# Swap by swap: a minibinder for a putative pyruvate, phosphate dikinase regulatory protein

The target is a putative pyruvate, phosphate dikinase regulatory protein from Lactobacillales.

Target sequence: MNTNPVIYVLSDSIGETAQKVVSAVLVQFPTLKITDIRRHPFIEDKMMLNEILNEALKENGVIVHTLVTAEFVDLVTNFCQDTGLSFVDVMSPLTKVLHAKTGIAPKEEPGALHKLDEHYFRRVSAIEFAVKFDDGKDPRSFLLADYVILGISRTSKTPLSMYLANKNYKVANLPLIPEASLPKELFEIDPAKIIGLTSSPEALMKIRTSRLKSLGLNEDSSYSSKERVIEELAYSAKLYSQLGIKVIDVEHRAIEETAALICELP

Starting binder: DDEEEREEFKISLIKLLVYFLILIEPLGVTSEEELKEEFEEFFKYRGGENSEIYEKVYKLLAKKWKENGGITFDDIIEVFDEIFN

The predicted pose of the binder on its target:
């Protein structure tokens, strides 16, 4: 008789519901000392799910899950029925009764139960946007973005984009390189959405020199690099003036301070 | 192709790091041992071929945790930037 089975809590979201069910039930077994609860939130693919199920089988554990997509529910049910692995599907019995009673099909959306989960998924979606459309990747994204950040190398475009994404803004950015053509989409969007970043040549040289040292490269190339930085800054300043956009100097500013200036712009 | 795979991994990693932050925030992790256990369990089945990168990520996150007694979203961004830039 195993009095300390491993409990596997599976969710396609943060797993709070399944954990609460497990905790509530264990209160009714005061002599059980369950010491091993393994949580697997944010399950997104079948390979991951199968690996977890195989581990649980080897441990002769118990599956408790709140998965909502039919594909994952069927996978777990079939695996557990075929192998004899103990499992509890927390959501399906009630979902099935409600569907039969009303004729209305469930949404099958992870995290729909909790507004907190909904906020997390929206934030993750904004962050995915910022990563996907970093470095001018697919400039058609400018049409969908809340902000487009312009700047030469080492003006903190990417960290700023991620910070704004955490505030639920869709942000794309474009590195400014004098030799590169500008995407047409830059000229098709409202200039109020476009933010230009700048800094001093000295601040940018400091950042670039530090990066070269971490890569083991010689500082002696820094003088030609300074001329290049000055050229890039002059190019960007001319472009910002031509576009008629807001320009923010990021020297000696924390990212959150820069973000506040962006979000307060009219 | 290799460029497409790199971009997909980059997007996947930032998503997973944000999920990890969301997971551990309410737990109130109190020791480096607990942080390591949570990290290893979270990433266990999320691509073993990337274990070298996950080790680098953990070392960077653990450093942030030791310095500050926690991990913030800004720490996630710094770690992400260090890995890819």
């Amino acid at each position: 008789m195993n009095t300390n089975p491993v409990i596997y809590v599976l969710s396609d979201s943060i797993g709070e519901t399944a954990q609460k069910v497990v905790s509530a039930v264990l209160v009714q077994f005061p002599t059980l000392k369950i010491t091993d609860i393994r949580r697997h939130p944010f399950i997104e693919d079948k390979m991951m799910l199968n690996e977890i199920l195989n581990e649980a089988l080897k441990e002769n554990g118990v599956i408790v899950h709140t998965l909502v997509t039919a594909e994952f529910v069927d996978l777990v049910t079939n695996f557990c029925q075929d192998t004899g692995l103990s499992f509890v599907d927390v959501m399906s019995p009630l979902t099935k009764v409600l569907h039969a009673k009303t004729g209305i099909a469930p949404k099958e959306e992870p995290g729909a139960l909790h507004k907190l989960d909904e906020h997390y998924f929206r934030r993750v979606s904004a962050i995915e946007f910022a990563v996907k459309f970093d470095d001018g990747k697919d400039p058609r994204s400018f049409l969908l973005a809340d902000y487009v950040i312009l700047g030469i190398s080492r003006t903190s475009k990417t960290p700023l984009s991620m910070y704004l994404a955490n505030k639920n803004y869709k942000v794309a950015n474009l590195p400014l390189i004098p030799e590169a053509s500008l995407p047409k989409e830059l000229f098709e969007i409202d200039p109020a959405k476009i933010i230009g970043l700048t800094s001093s040549p000295e601040a940018l040289m400091k950042i670039r020199t530090s990066r070269l040292k971490s890569l083991g490269l010689n500082e002696d190339s820094s003088y030609s690099s300074k001329e290049r930085v000055i050229e890039e800054l002059a190019y960007s300043a001319k472009l910002y003036s031509q576009l008629g956009i807001k320009v923010i100097d990021v020297e000696h500013r924390a990212i959150e301070e820069t973000a506040a200036l962006i979000c307060e712009l009219p | 192709d290799d460029e497409e795979e790199r971009e997909e991994f980059k997007i996947s990693l930032i998503k997973l790091l944000v999920y990890f932050l969301i997971l551990i925030e309410p737990l109130g992790v109190t020791s480096e041992e607990e942080l390591k256990e949570e990290f290893e369990e979270f990433f266990k089945y999320r691509g073993g071929e990337n274990s070298e990168i996950y080790e680098k990520v953990y070392k960077l996150l653990a450093k942030k945790w030791k310095e500050n007694g926690g991990i913030t979203f800004d720490d996630i961004i710094e770690v992400f930037d260090e890995i890819f830039n």

Every structure and binding change described here was predicted by a computer model, not observed in an experiment.

## L23->V and N85->M

The first design swapped L23->V in the binder's first helix and N85->M at its C-terminus. The starting binder had no reliable placement on the target, so neither old residue had known contacts. The variant ranked about the same and was set aside. It also lacked a clear binding mode.

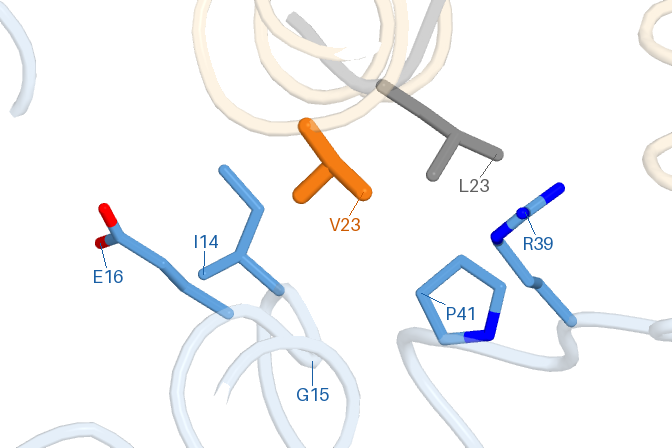
L23->V near target I14, E16, R39 and P41, with the old side chain in gray, the new one in orange and target residues in blue. Throughout, dashed lines are the polar contacts of just the one model drawn; the discussion ignores those that don't recur across predictions.

## Y45->E and F73->L

Next came Y45->E in a binder loop and F73->L in helix 4, again with no dependable contacts to start from. This design underperformed the starting binder in silico. Both swaps removed aromatic rings, but with its placement still uncertain, no contact could explain the drop.

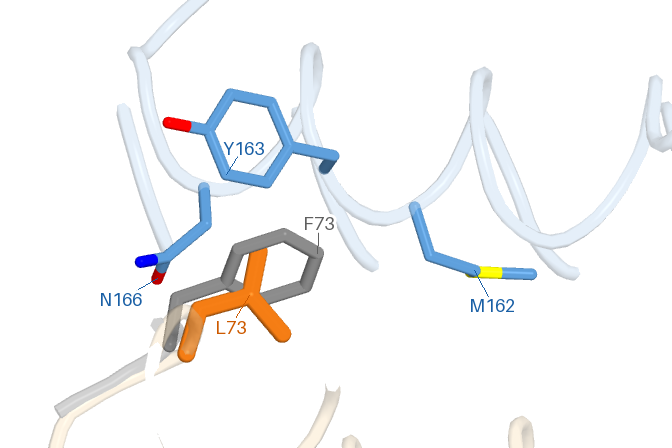
F73->L near target M162, Y163 and N166, with the old binder laid onto the new pose.

## Y19->R and I22->L

Y19->R and I22->L changed neighboring turns of helix 1 in the still unplaced starting binder. Predicted affinity rose, and this became the best design so far.

The binder now had a well-defined position. Its R19 lay against target F42 and formed salt bridges with target E44 and E128. Its L22 packed on target V124 and I127, with a backbone hydrogen bond to Y120. A long cation between acids and a leucine on a greasy helix face plausibly anchored the binder, though their contributions could not be separated.

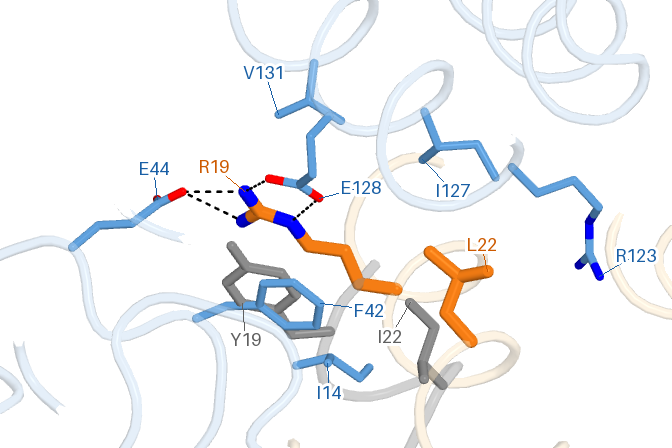
Y19->R and I22->L among target F42, E44, I127 and E128.

## L23->W and F42->P

Binder L23 and binder F42, in helix 2, both rested on target P41. With L23->W and F42->P, the design ranked far worse, and the model could no longer place it reliably. Tryptophan may have been too bulky for the spot, while proline would remove an aromatic contact and could disrupt the helix.

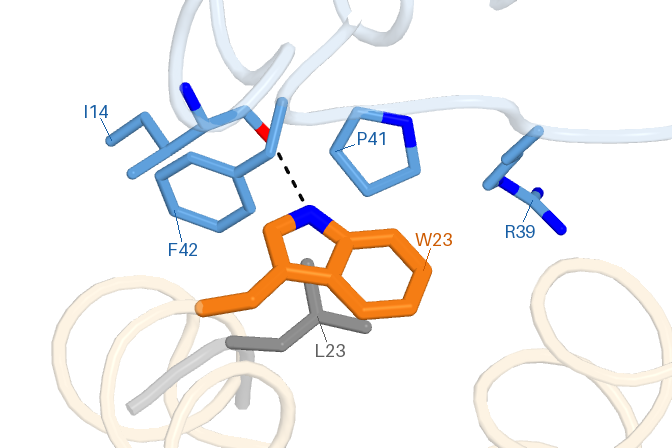
L23->W near target I14, R39, P41 and F42.

## R19->H and F42->K

R19->H replaced the binder arginine that bridged target E44 and E128, and F42->K replaced the binder ring on target P41. The result was expected to be a much weaker binder, and its position became uncertain. Histidine is shorter than arginine and mostly neutral, so it probably could not sustain the salt bridges. Lysine may also have been a poor partner for the nonpolar proline.

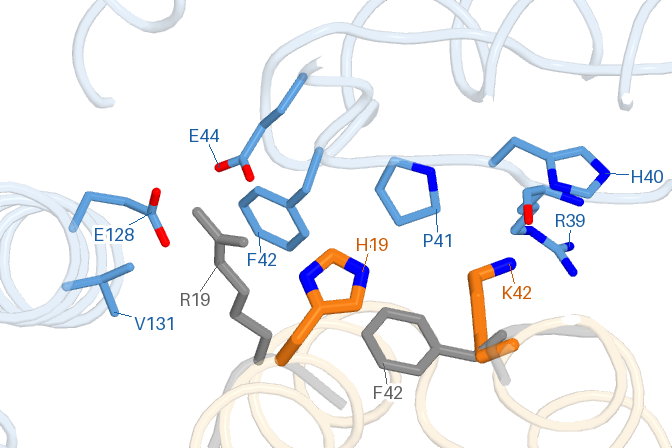
R19->H and F42->K near target P41, F42, E44 and E128, with the variant laid onto the earlier design's pose.

## R19->Y and F42->Y

The same binder positions, facing the target's acids and its P41, were changed through R19->Y and F42->Y. Predicted affinity fell sharply, and no clear binding mode survived. This design kept L22 but restored the original tyrosine at 19, which suggested that the arginine mattered. The added hydroxyl at binder position 42 could have hurt too.

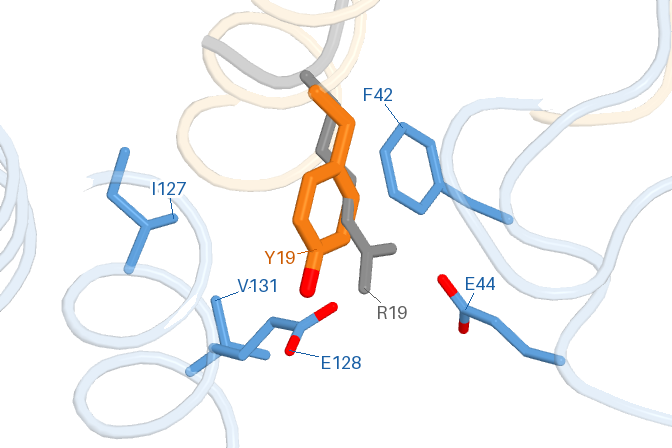
R19->Y near target F42, E44, E128 and V131.

## D2->V and K15->R

Binder D2 only grazed target R211, whereas binder K15 packed on target V131, D134 and T158 and formed a salt bridge with D134. The design carrying D2->V and K15->R ranked far lower, with no trustworthy placement. Arginine kept the charge, but its broad tip may not have fitted where lysine did. Losing an acid at the start of helix 1 could also have contributed.

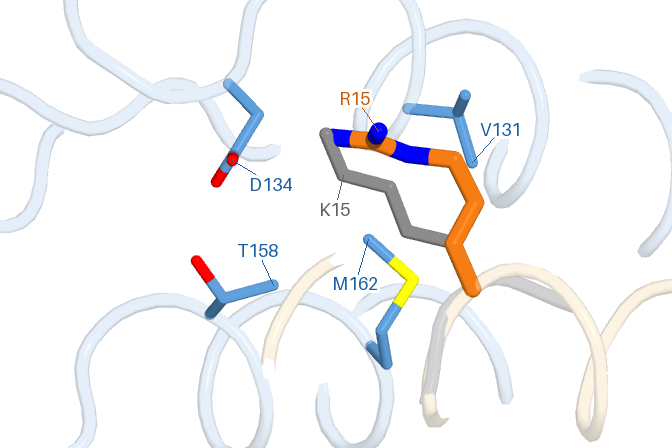
K15->R near target V131, D134, T158 and M162, with the variant laid onto the earlier design's pose.

## E3->M and R19->N

E3->M removed a binder glutamate paired with target R154 and R208, while R19->N removed the arginine paired with target E44 and E128. This design badly underperformed in silico and did not settle on the target. Neutral side chains cannot form salt bridges, the likely problem at both sites. Like histidine and tyrosine, asparagine at 19 came with a second swap, so the case for arginine was consistent but indirect.

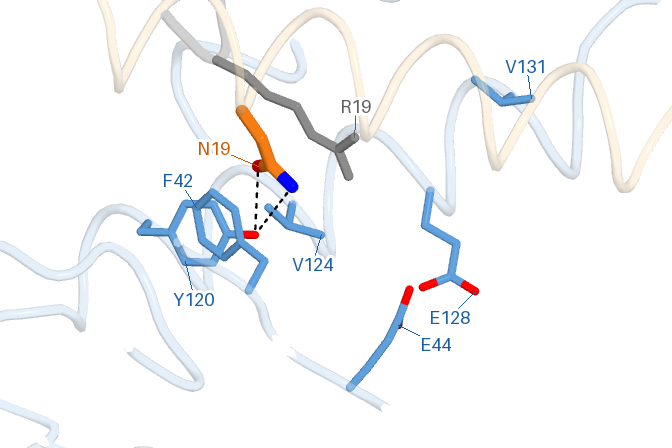
R19->N near target F42, E44, V124 and E128.

## D2->S and D74->N

D2->S and D74->N neutralized binder aspartates that merely brushed target R211 and Y163, respectively. The design ranked worse, and its placement became doubtful. Such faint contacts did not explain the loss.

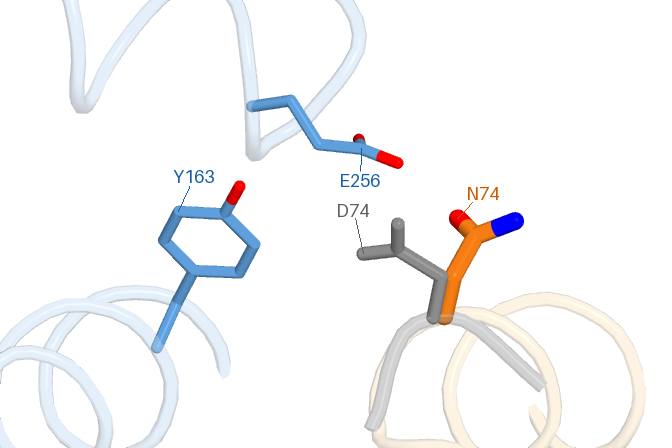
D74->N near target Y163 and E256, with the variant laid onto the earlier design's pose.

## P26->D and D74->M

Binder P26, in helix 1, sat against target Y120, and binder D74 lay just within reach of target Y163. After P26->D and D74->M, predicted affinity fell.

The binder shifted on the target. Its D26 formed a salt bridge with target R39, and its M74 packed on target Y163, I255 and E256. Binder I11 and I14 also gained nonpolar contacts. However, binder K15 lost its packing on target V131 and D134, and binder E3 lost its bridge to target R208. The new contacts apparently did not repay the disruption.

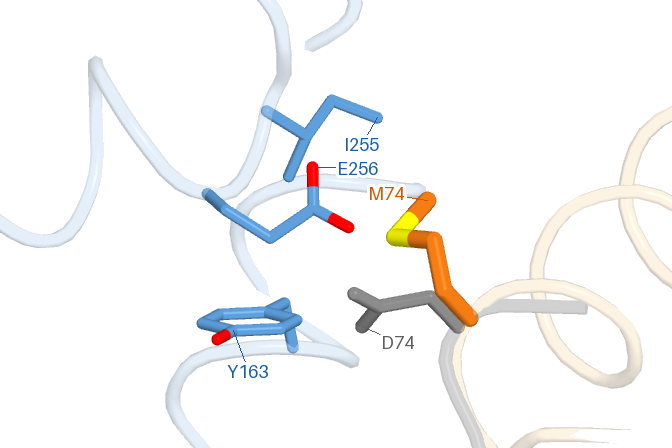
D74->M near target Y163, I255 and E256, with the old binder laid onto the new pose.

## I14->Q and L27->F

In helix 1, binder I14 packed on target T158, while binder L27 made only glancing contact with target R39. I14->Q and L27->F gave a design expected to bind far more weakly, and the model could not say where it sat. A polar amide may have been unwelcome at 14, or the larger ring at 27 may have crowded the interface.

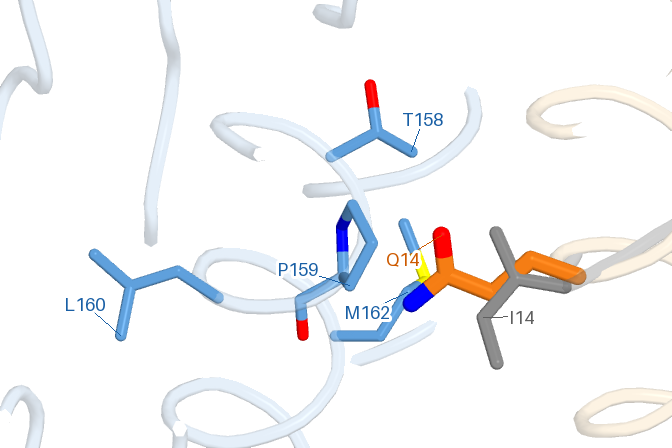
I14->Q near target T158, P159 and M162, with the variant laid onto the earlier design's pose.

## I11->D and G48->K

I11->D changed another helix 1 residue lying on target T158, and G48->K changed a binder loop residue with no lasting target contact. The pair outperformed the best design so far by a wide margin in silico and was carried forward.

Binder D11 still packed on T158 and now also hydrogen-bonded to it, despite sitting near the like charge of target D134. Binder I14 and K15 gained packing on target M162, although binder E3 lost its bridge to target R208. The hydrogen bond may have seated helix 1 better. Binder K48 had no steady target contact, but an indirect effect could not be excluded.

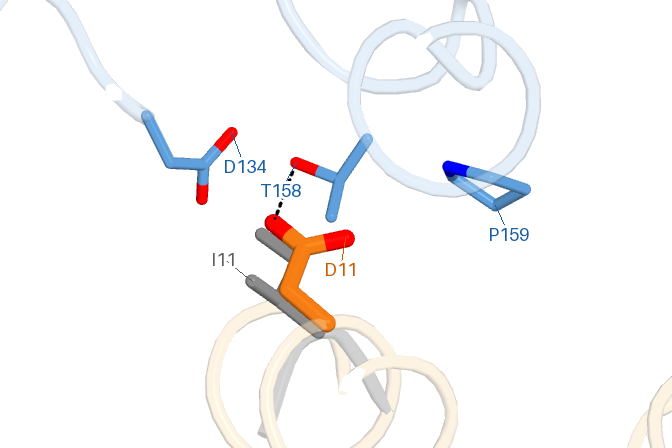
I11->D beside target D134, T158 and P159.

## D11->K and E25->D

D11->K reversed the charge of the binder residue bonded to target T158 and close to D134. E25->D shortened a binder glutamate that paired with target R123. The design ranked far lower.

Binder K11 kept the packing on T158 and found a salt bridge with target D135, but lost the hydrogen bond. Binder D25 lost touch with the target, probably because it was too short. Elsewhere, binder E3 regained target R208, and binder E8 came near the like-charged target D135. Relieving the apparent repulsion at 11 evidently did not offset the other changes.

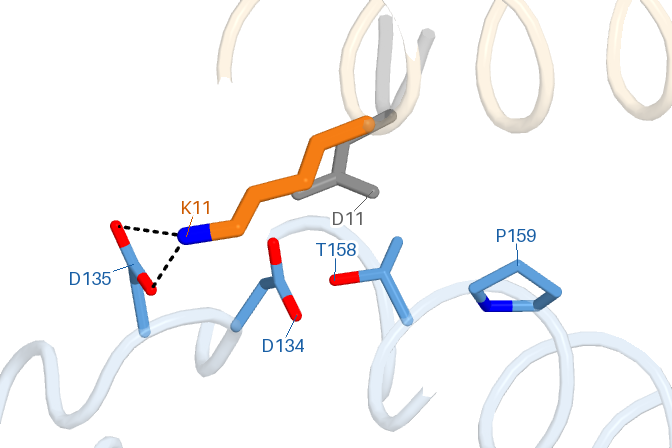
D11->K beside target D134, D135 and T158.

## E41->Q and I83->L

Binder E41, in helix 2, skimmed target R38 and H40, and binder I83, in helix 4, had no regular partner. With E41->Q and I83->L, predicted affinity was essentially unchanged, so neither was kept. Q41 packed on target R38, while L83 packed on target L215 and made a backbone hydrogen bond to S214. These added contacts brought no clear net benefit.

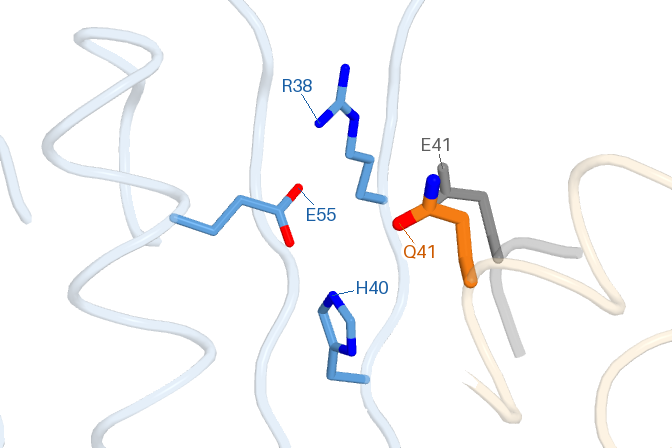
E41->Q near target R38, H40 and E55.

## R6->F and I14->M

R6->F replaced a helix 1 arginine that made no consistent target contact, and I14->M replaced the binder isoleucine on target P159 and M162. The design tied with the best design so far and was not adopted. Binder F6 only just reached target L212. Binder M14 kept the isoleucine's partners, suggesting that another nonpolar side chain could serve there.

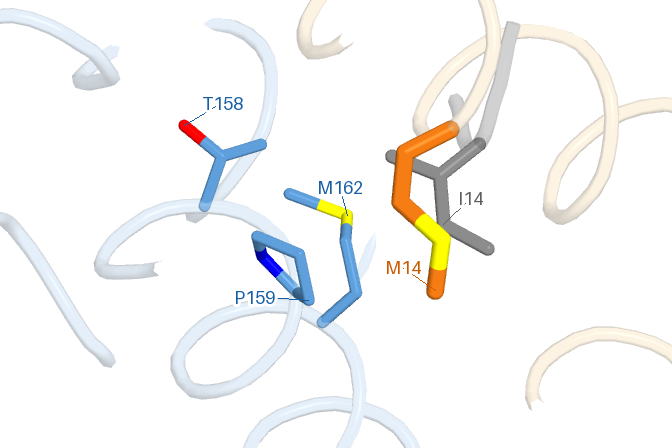
I14->M against target T158, P159 and M162.

## R6->F and P26->F

R6->F, at the same unengaged binder position, was next combined with P26->F, at the binder proline resting on target Y120. This design ranked higher and became the best design so far.

Binder F6 now packed on target L212. Binder F26 kept Y120 and extended to target I14 and E16, so the larger ring probably filled space that proline had left open. Since R6->F had also appeared in a tie, P26->F was the likelier source of the gain, though it was never tested alone.

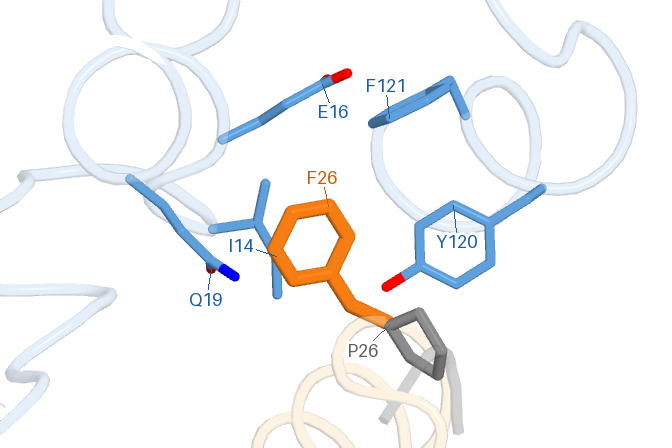
P26->F among target I14, E16, Y120 and F121.

## I14->N and K56->Y

Binder I14 packed on target P159, while binder K56, in helix 3, packed on target L215 and hydrogen-bonded to the backbone of S214. With I14->N and K56->Y, predicted affinity fell steeply.

The binder moved, putting its N14 on target V131 and leaving its Y56 without a stable contact. Binder D11 left target T158 for a salt bridge with K132, binder K15 and V18 met target E128, and binder E3 lost target R154. As with glutamine, a polar residue at 14 may have unseated helix 1, though losing K56 could also have mattered.

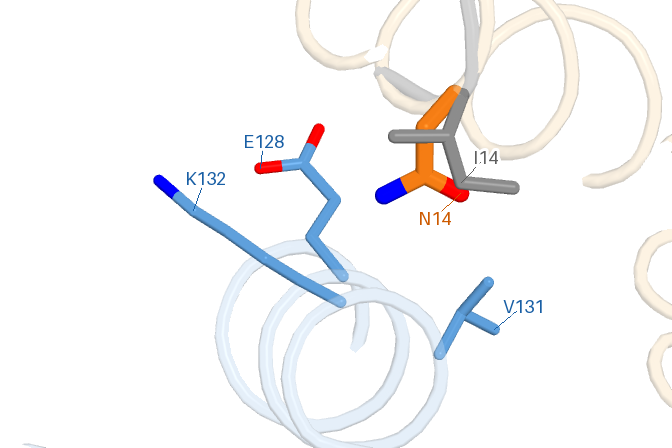
I14->N near target E128, V131 and K132, with the old binder laid onto the new pose.

## The final design

The best design overall carried R6->F, I11->D, Y19->R, I22->L, P26->F and G48->K. It ranked far better than the start and had a confidently predicted interface.

Final binder: DDEEEFEEFKDSLIKLLVRFLLLIEFLGVTSEEELKEEFEEFFKYRGKENSEIYEKVYKLLAKKWKENGGITFDDIIEVFDEIFN

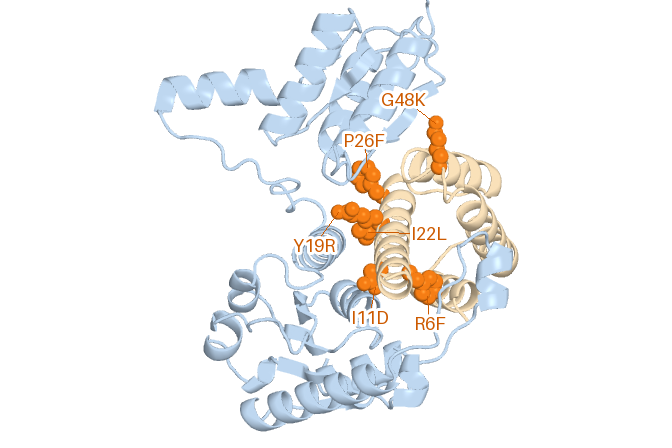
The whole final complex, with the target in pale blue, the binder in pale orange and the side chains that differ from the start as orange spheres.

## What this target wants from a binder

The predictions favored an interface carried by binder helix 1, with polar anchors among nonpolar contacts. The favored anchors were arginine at 19 for target E44 and E128, lysine at 15 for target D134, aspartate at 11 for target T158, and glutamates at 3 and 25 for target R154 and R123.

Around these, the model preferred nonpolar binder side chains: isoleucine or methionine at 14 on target P159, leucine at 22 on V124 and I127, phenylalanine at 26 against Y120, and L23 and F42 on P41. Binder Y45, K56 and F73 extended the modelled interface to target E55, L215 and Y163, respectively.

The predictions argued against neutral residues at binder position 19, polar amides at 14, tryptophan at 23, aspartate at 26 and the tested replacements of F42. Even the charge-preserving K15->R and E25->D appeared in designs that ranked far worse. Because swaps came in pairs, these preferences remained inferences, but together they favored keeping helix 1 seated over collecting new contacts that displaced it.